# Side-chain swaps in a minibinder against a Rhodococcus DUF6670 protein

The binder covers a stretch of β-strands and adjoining loops on a DUF6670 family protein from Rhodococcus, a surface mixing hydrophobic, hydroxyl-bearing and charged side chains.

Target sequence, possibly a single domain: MRSAPLPPAAKAPLDHFVYQIVDLDADTQILLSRYAIGDRPFMTTATPCTRSGDETRCRDVDFEMVELSDQSEPTPYGIPMQVPRRTRFLVKDTRGRPWLDFEGIMDTPFTYGLSTGLVTGFAWSAIWRGEEISGRRYFEYIDLRSTR

Starting 94-residue binder: DRVEAPVRNEDGPFFFLVPRDDDDDPTVDVDVEVDGDVLTVTIDVDDHEVEVDLPGREILSVSTDVQSNPEGLSLVTVIVRADDRNYIIRVLVY

The predicted pose of the binder on its target:
């Protein structure tokens, strides 16, 4: 990834990107992400990654944009966009029961990141396998879908 | 206040886009070679090749997963467990 922003036409055809990687404990990171190209349906994913090598498959993932900013933020793409203030990911096990219920609060201003999107620090909280956990990381976002 | 740009191996998905050849799940083949302190990861997705050089001295494991949705997007996720960190490489097949 280059440090300078690419123009939207030079990026791959991604129109929507939600990205966050967080440490659930000392062994497990999880990548929670969401993608869209054109007017196709969203692909929403959860990818756990463990130091132990335990492979948990997470196929039932829901995303909610709980709160968007009232005002649009300027972007280097020329079109202002609203940015997330609060998000939720819900990852269910194969029986449909919550495995990870994850909430993020974007409490710092979004800025242009090193990659392709806008970035912010965020506070997160979750219930993971019944345990309450929390932390802070960064969050990356872009939404260029033409239907808005 | 300024948000400091993240600087880690988890800073990015190493994220690549390849066009789809057909509507079946992609065929994925992964090779990792170690040369000194550099890992070279080669991912073949159907007829497309992606290559990434990563810091590392030792491979502990490599896992590959493919997720598809009904409208034809597939996401290939390759996790490389190296000596002191993991790398996540994503290839979106569209």
């Amino acid at each position: 990834m280059r440090s300078a922003p690419l123009p939207p036409a030079a990026k791959a055809p991604l129109d929507h990107f939600v990205y966050q990687i967080v440490d659930l404990d000392a062994d497990t990171q999880i990548l929670l992400s969401r993608y869209a190209i054109g007017d196709r349906p969203f692909m929403t994913t959860a990818t756990p990654c463990t130091r132990s090598g335990d492979e948990t498959r997470c196929r039932d993932v829901d995303f909610e944009m709980v709160e968007l900013s009232d005002q649009s933020e300027p972007t280097p793409y020329g079109i202002p966009m609203q940015v997330p203030r609060r998000t939720r990911f819900l990852v269910k096990d194969t029986r449909g029961r919550p495995w990870l219920d994850f909430e993020g609060i974007m409490d710092t201003p979004f800025t242009y990141g090193l990659s392709t999107g806008l970035v912010t620090g965020f506070a997160w909280s979750a219930i993971w396998r019944g345990e309450e956990i929390s932390g802070r990381r960064y969050f990356e976002y872009i939404d260029l879908r033409s239907t808005r | 206040d300024r948000v400091e740009a993240p600087v880690r191996n988890e800073d990015g998905p190493f994220f690549f886009l390849v066009p789809r050849d057909d509507d079946d799940d992609p065929t994925v083949d992964v090779d990792v070679e170690v040369d000194g302190d550099v890992l070279t990861v080669t991912i073949d997705v159907d007829d497309h090749e992606v290559e990434v050089d990563l810091p590392g001295r030792e491979i502990l494991s490599v896992s590959t997963d493919v997720q598809s949705n009904p409208e034809g997007l597939s996401l290939v996720t390759v996790i490389v467990r190296a000596d002191d960190r993991n790398y996540i490489i994503r290839v979106l097949v569209y």

None of these binders has been made or assayed, so every structure and outcome is a prediction. All swaps are in the binder, and each mutant is compared with the working design, the best so far.

## 1. L92→Y

L92→Y, in strand 7, is predicted to be tolerated, with no real change. Leucine only grazes target L14 and I37, while tyrosine packs against L14 and Y35. Binder F15 loses its own contact with Y35, which may offset that. Leucine stays.

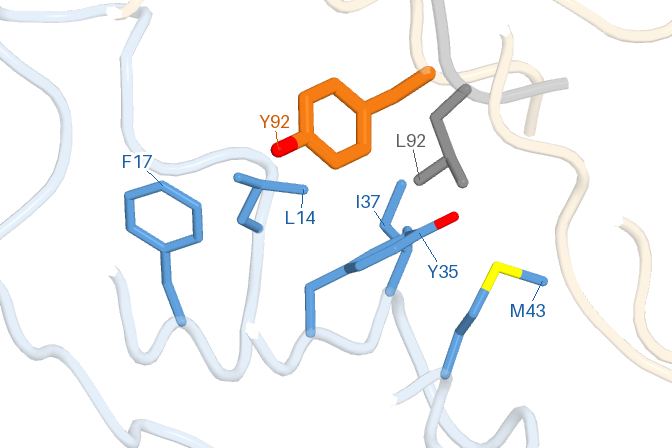
L92→Y near target L14, Y35 and I37, with the old side chain gray, the new one orange and target residues blue. Throughout, dashed lines are the polar contacts of just the one model drawn; the text counts only contacts that most of the models share.

## 2. D1→R and T64→V

With D1→R at the N-terminus and T64→V in strand 5, computed binding goes down. Neither original residue steadily touches the target, and the mutant cannot be placed reliably, so the cause is unclear. Both are dropped.

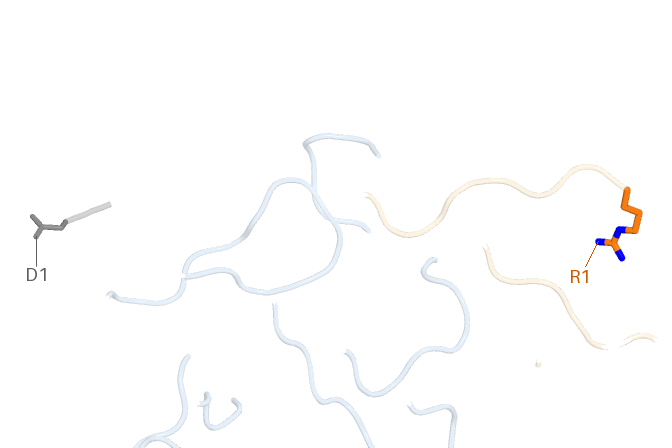
D1→R, overlaid on the earlier pose, with no target residue close enough to draw.

## 3. R8→Q and T77→Y

Combining the loop swap R8→Q with T77→Y in strand 6 is predicted to be damaging. R8 has no stable partner, and T77 just brushes target T47. A bulky ring might crowd that spot, but the mutant's pose is too uncertain to tell. Neither is kept.

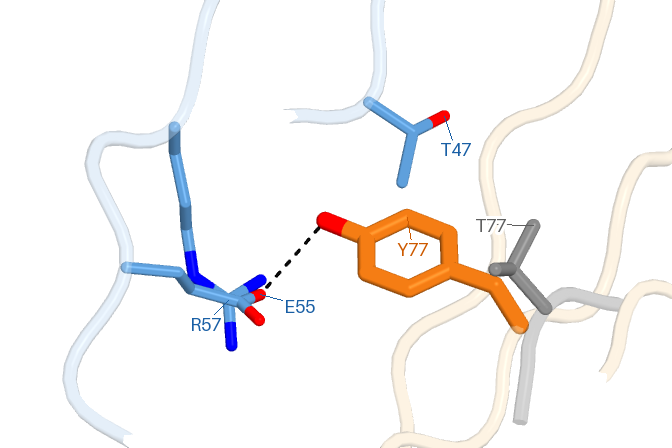
T77→Y beside target T47, E55 and R57.

## 4. E4→M

E4→M, in the N-terminal loop, makes the modelled interaction stronger. Glutamate has no lasting contact, whereas methionine lies against target K11, A12 and P13. A flexible, nonpolar side chain probably suits the alanine, proline and lysine's hydrocarbon stem. M4 joins the working design.

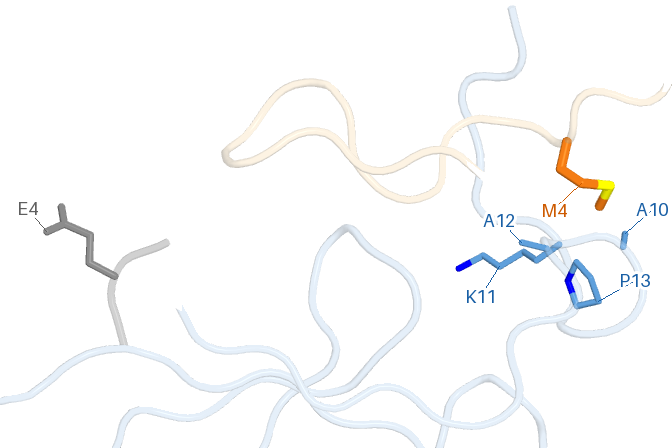
E4→M by target K11, A12 and P13, with the old binder overlaid on the new pose.

## 5. P6→H and R90→H

P6→H in the N-terminal loop and R90→H in strand 7 give a predicted gain. Position 6 has no regular partner before or after. R90 packs on target L31 and hydrogen-bonds to S33, Y35, T45 and T47. Histidine keeps L31 and the bonds to Y35 and T47, and also packs against Y35.

The pose shifts, bringing binder F15 onto target F17 and binder L73 onto target A36, while M4 leaves target P13. A compact polar ring may fit this uncharged patch better, though neither swap is tried alone. Both are carried forward.

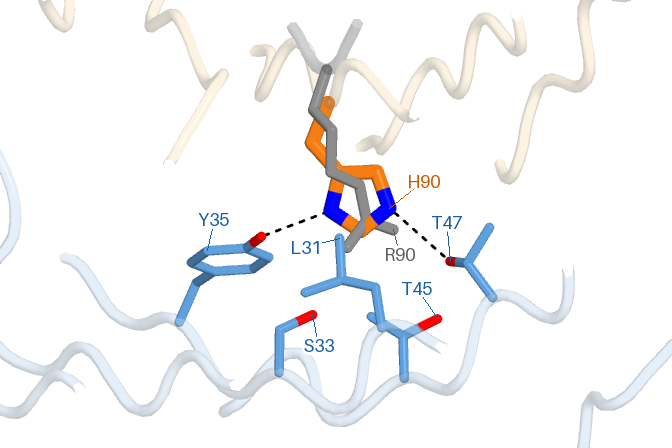
R90→H among target L31, S33, Y35, T45 and T47.

## 6. I79→D and N86→S

The mutant with I79→D in strand 6 and N86→S in strand 7 is predicted to bind far worse. Both original residues pack on target C49, and neither replacement does. Serine still hydrogen-bonds to the target's T50 backbone but loses asparagine's contacts with R51, and the binder shifts. Uncovering C49 and loosening that polar anchor could both contribute. The pair is discarded.

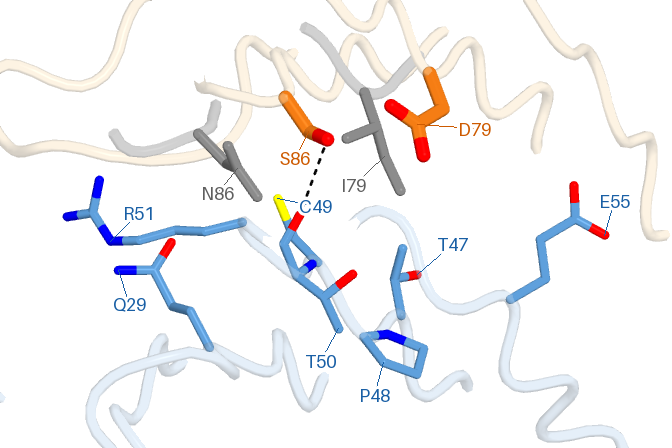
I79→D and N86→S around target C49, T50 and R51.

## 7. I88→T

I88→T, in strand 7, causes a large predicted loss. Isoleucine nestles against target L31, T47 and C49, while threonine scarcely reaches C49. Both are β-branched, so this lone swap suggests that size and hydrophobicity are what matter. I88 remains.

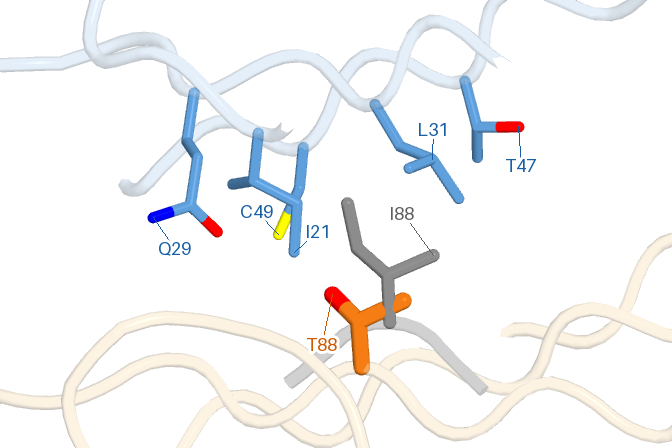
I88→T facing target L31, T47 and C49.

## 8. R85→E and Y94→H

The modelled interaction gets weaker with the loop swap R85→E and the C-terminal Y94→H. Position 85 loses its backbone hydrogen bond to target R51. Histidine still packs on target I37 but lacks Y94's backbone bond to R40. Since these are main-chain bonds, their loss probably reflects the accompanying shift in pose. Neither swap is retained.

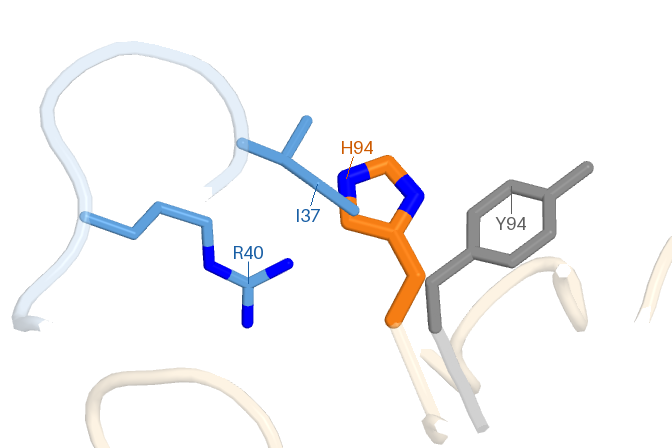
Y94→H next to target I37 and R40.

## 9. D65→N and Q67→P

Computed binding goes down sharply with D65→N and Q67→P, both in strand 5. D65 has no steady partner at this stage, and Q67 only skims target T45. Proline lacks a backbone NH and could disrupt the strand, but without a trustworthy pose that is a guess. The working design stands.

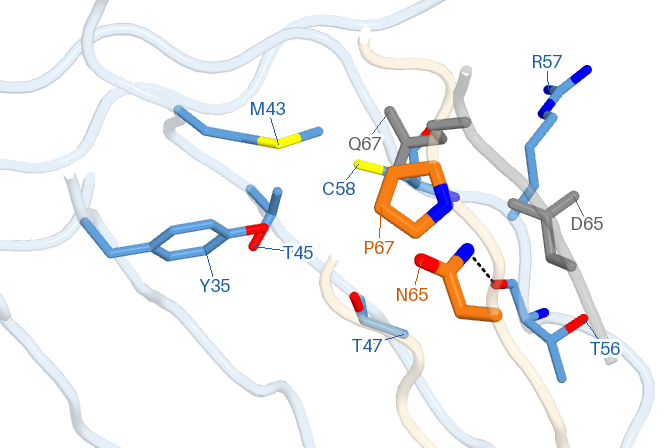
D65→N and Q67→P near target M43, T45 and R57.

## 10. R85→K

The loop swap R85→K leaves predicted binding essentially unchanged. Lysine preserves both the positive charge and the backbone hydrogen bond to target R51, so arginine's guanidinium group seems dispensable. With nothing gained, R85 stays.

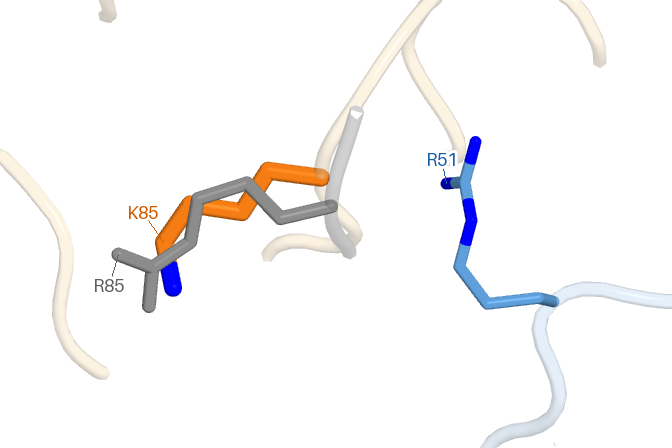
R85→K beside target R51.

## 11. A5→L and I88→V

A5→L in the N-terminal loop plus I88→V in strand 7 is predicted to bind worse. Position 5 holds no contact either way. Valine, one carbon shorter than isoleucine, keeps target T47 but loses L31 and C49. The pose moves, and binder A82 and D83 lose their backbone bonds to target R51. Underfilling at 88 is a plausible cause, though not isolated here. Both are set aside.

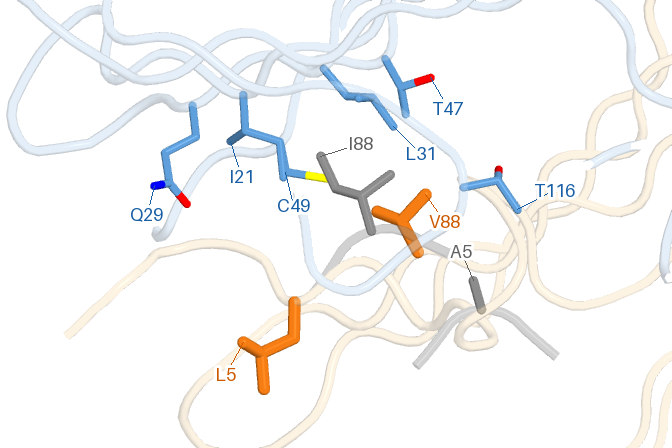
A5→L and I88→V, with target residues including L31, T47 and C49.

## 12. V3→I

V3→I, in the N-terminal loop, is predicted to be neutral. Valine rests on target P13, and isoleucine finds no steady partner, so that contact appears to matter little. V3 is retained.

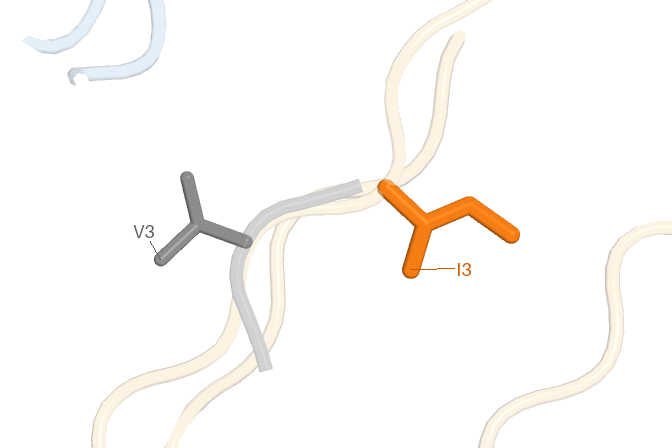
V3→I, with the old binder overlaid on the new pose and no target residue close enough to draw.

## 13. R8→L and I88→A

Pairing the loop swap R8→L with I88→A in strand 7 is predicted to be very damaging. In the working design R8 now packs on target S115 and Y138, contacts that leucine loses. Alanine gives up target L31 and hardly reaches T47 or C49. As the binder shifts, I79 also leaves C49. This fits a need for bulk at 88, although R8→L may share the blame. Neither goes forward.

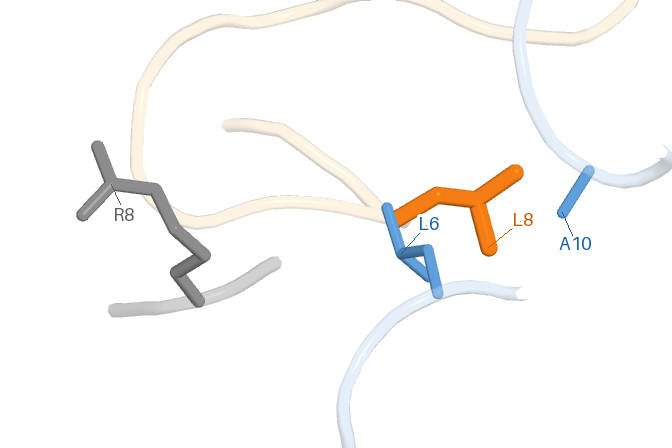
R8→L near target L6 and A10, with the old binder overlaid on the new pose.

## 14. D65→Q

D65→Q, in strand 5, brings a predicted loss. Aspartate has no stable contact, and glutamine merely grazes target R57. Elsewhere, binder R81 trades a salt bridge with target E55 for a bond to the R51 backbone. Removing negative charge near an arginine may hurt, but the contacts give no clear explanation. D65 stays.

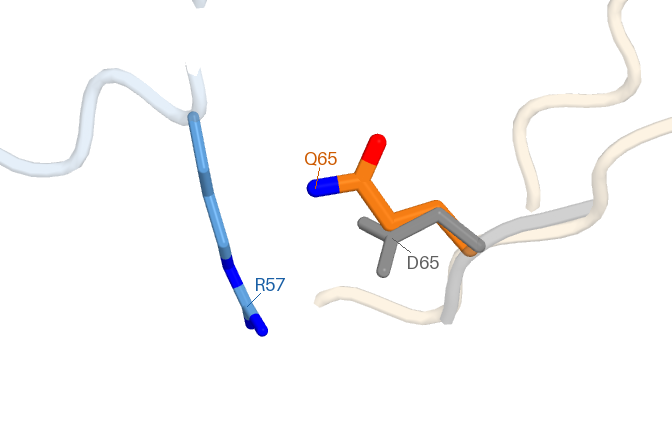
D65→Q near target R57.

## 15. E49→R and E71→H

With E49→R in strand 4 and the loop swap E71→H, computed binding goes up. Position 49 has no steady contact, and 71 only brushes target P41, both before and after. Binder P13 gains packing on target E140, while binder R81 switches from target T50 and E55 to the R51 backbone. Shedding negative charge may help, but the contacts don't settle why. Both enter the working design.

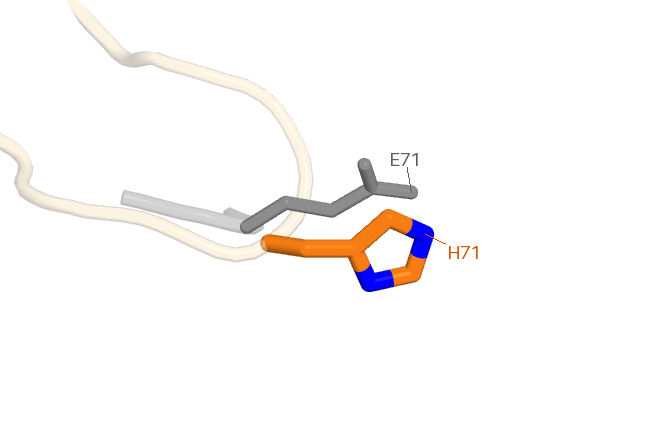
E71→H, with no target residue close enough to draw.

## 16. R81→D and N86→T

R81→D in strand 6 and N86→T in strand 7 make the modelled interaction much weaker. Aspartate loses arginine's hydrogen bond to the target's R51 backbone and its packing on G53. Threonine keeps target C49 but not asparagine's bonds to T50 and R51. The pose shifts, and binder A82, D83 and R85 all lose their backbone bonds to R51. These side chains probably help position the whole turn, though their shares cannot be separated. Both swaps are dropped.

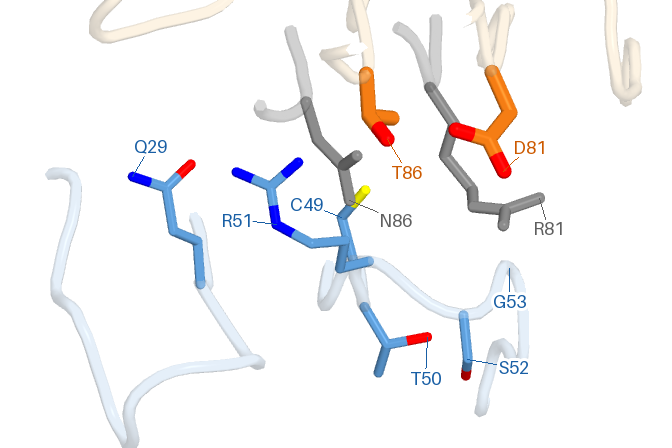
R81→D and N86→T around target C49, T50, R51 and G53.

## What this target wants

The best design is mutant 15, carrying E4→M, P6→H, E49→R, E71→H and R90→H. It has a confidently modelled interface and is predicted to bind far better than the start.

Final binder: DRVMAHVRNEDGPFFFLVPRDDDDDPTVDVDVEVDGDVLTVTIDVDDHRVEVDLPGREILSVSTDVQSNPHGLSLVTVIVRADDRNYIIHVLVY

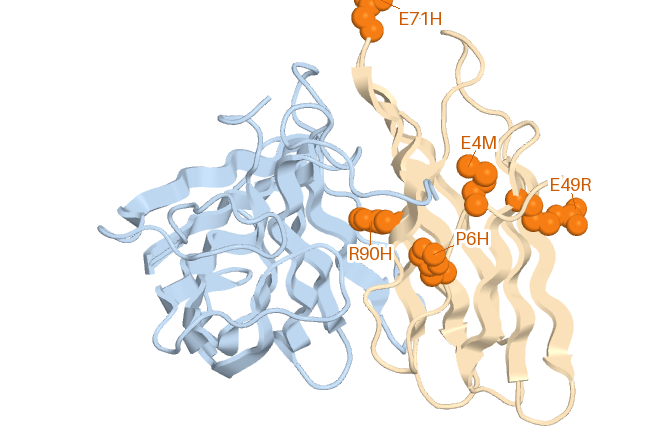
The final complex, target pale blue and binder pale orange, with side chains that differ from the start as orange spheres.

The predictions favor a full-sized hydrophobic side chain at binder 88, against target L31, T47 and C49, with I79 alongside. They favor keeping binder R81 and N86 around the turn whose backbone grips target R51, while 85 accepts arginine or lysine. Histidine at 90 appears to suit target Y35 and T47, and 92 takes leucine or tyrosine. Methionine at 4 brings a predicted gain, although its contacts do not persist in the final model.

Binder P13, F15, L17, L73, L75 and Y94 supply further packing, over a surface including target L14, Y19, Y35, I37 and M43. Of these, only Y94 is ever swapped.

The predictions argue against shrinking 88 or making it polar, and against glutamine at 65. On the evidence of paired swaps only, they also disfavor acidic residues at 79, 81 or 85, serine or threonine at 86, and proline in strand 5.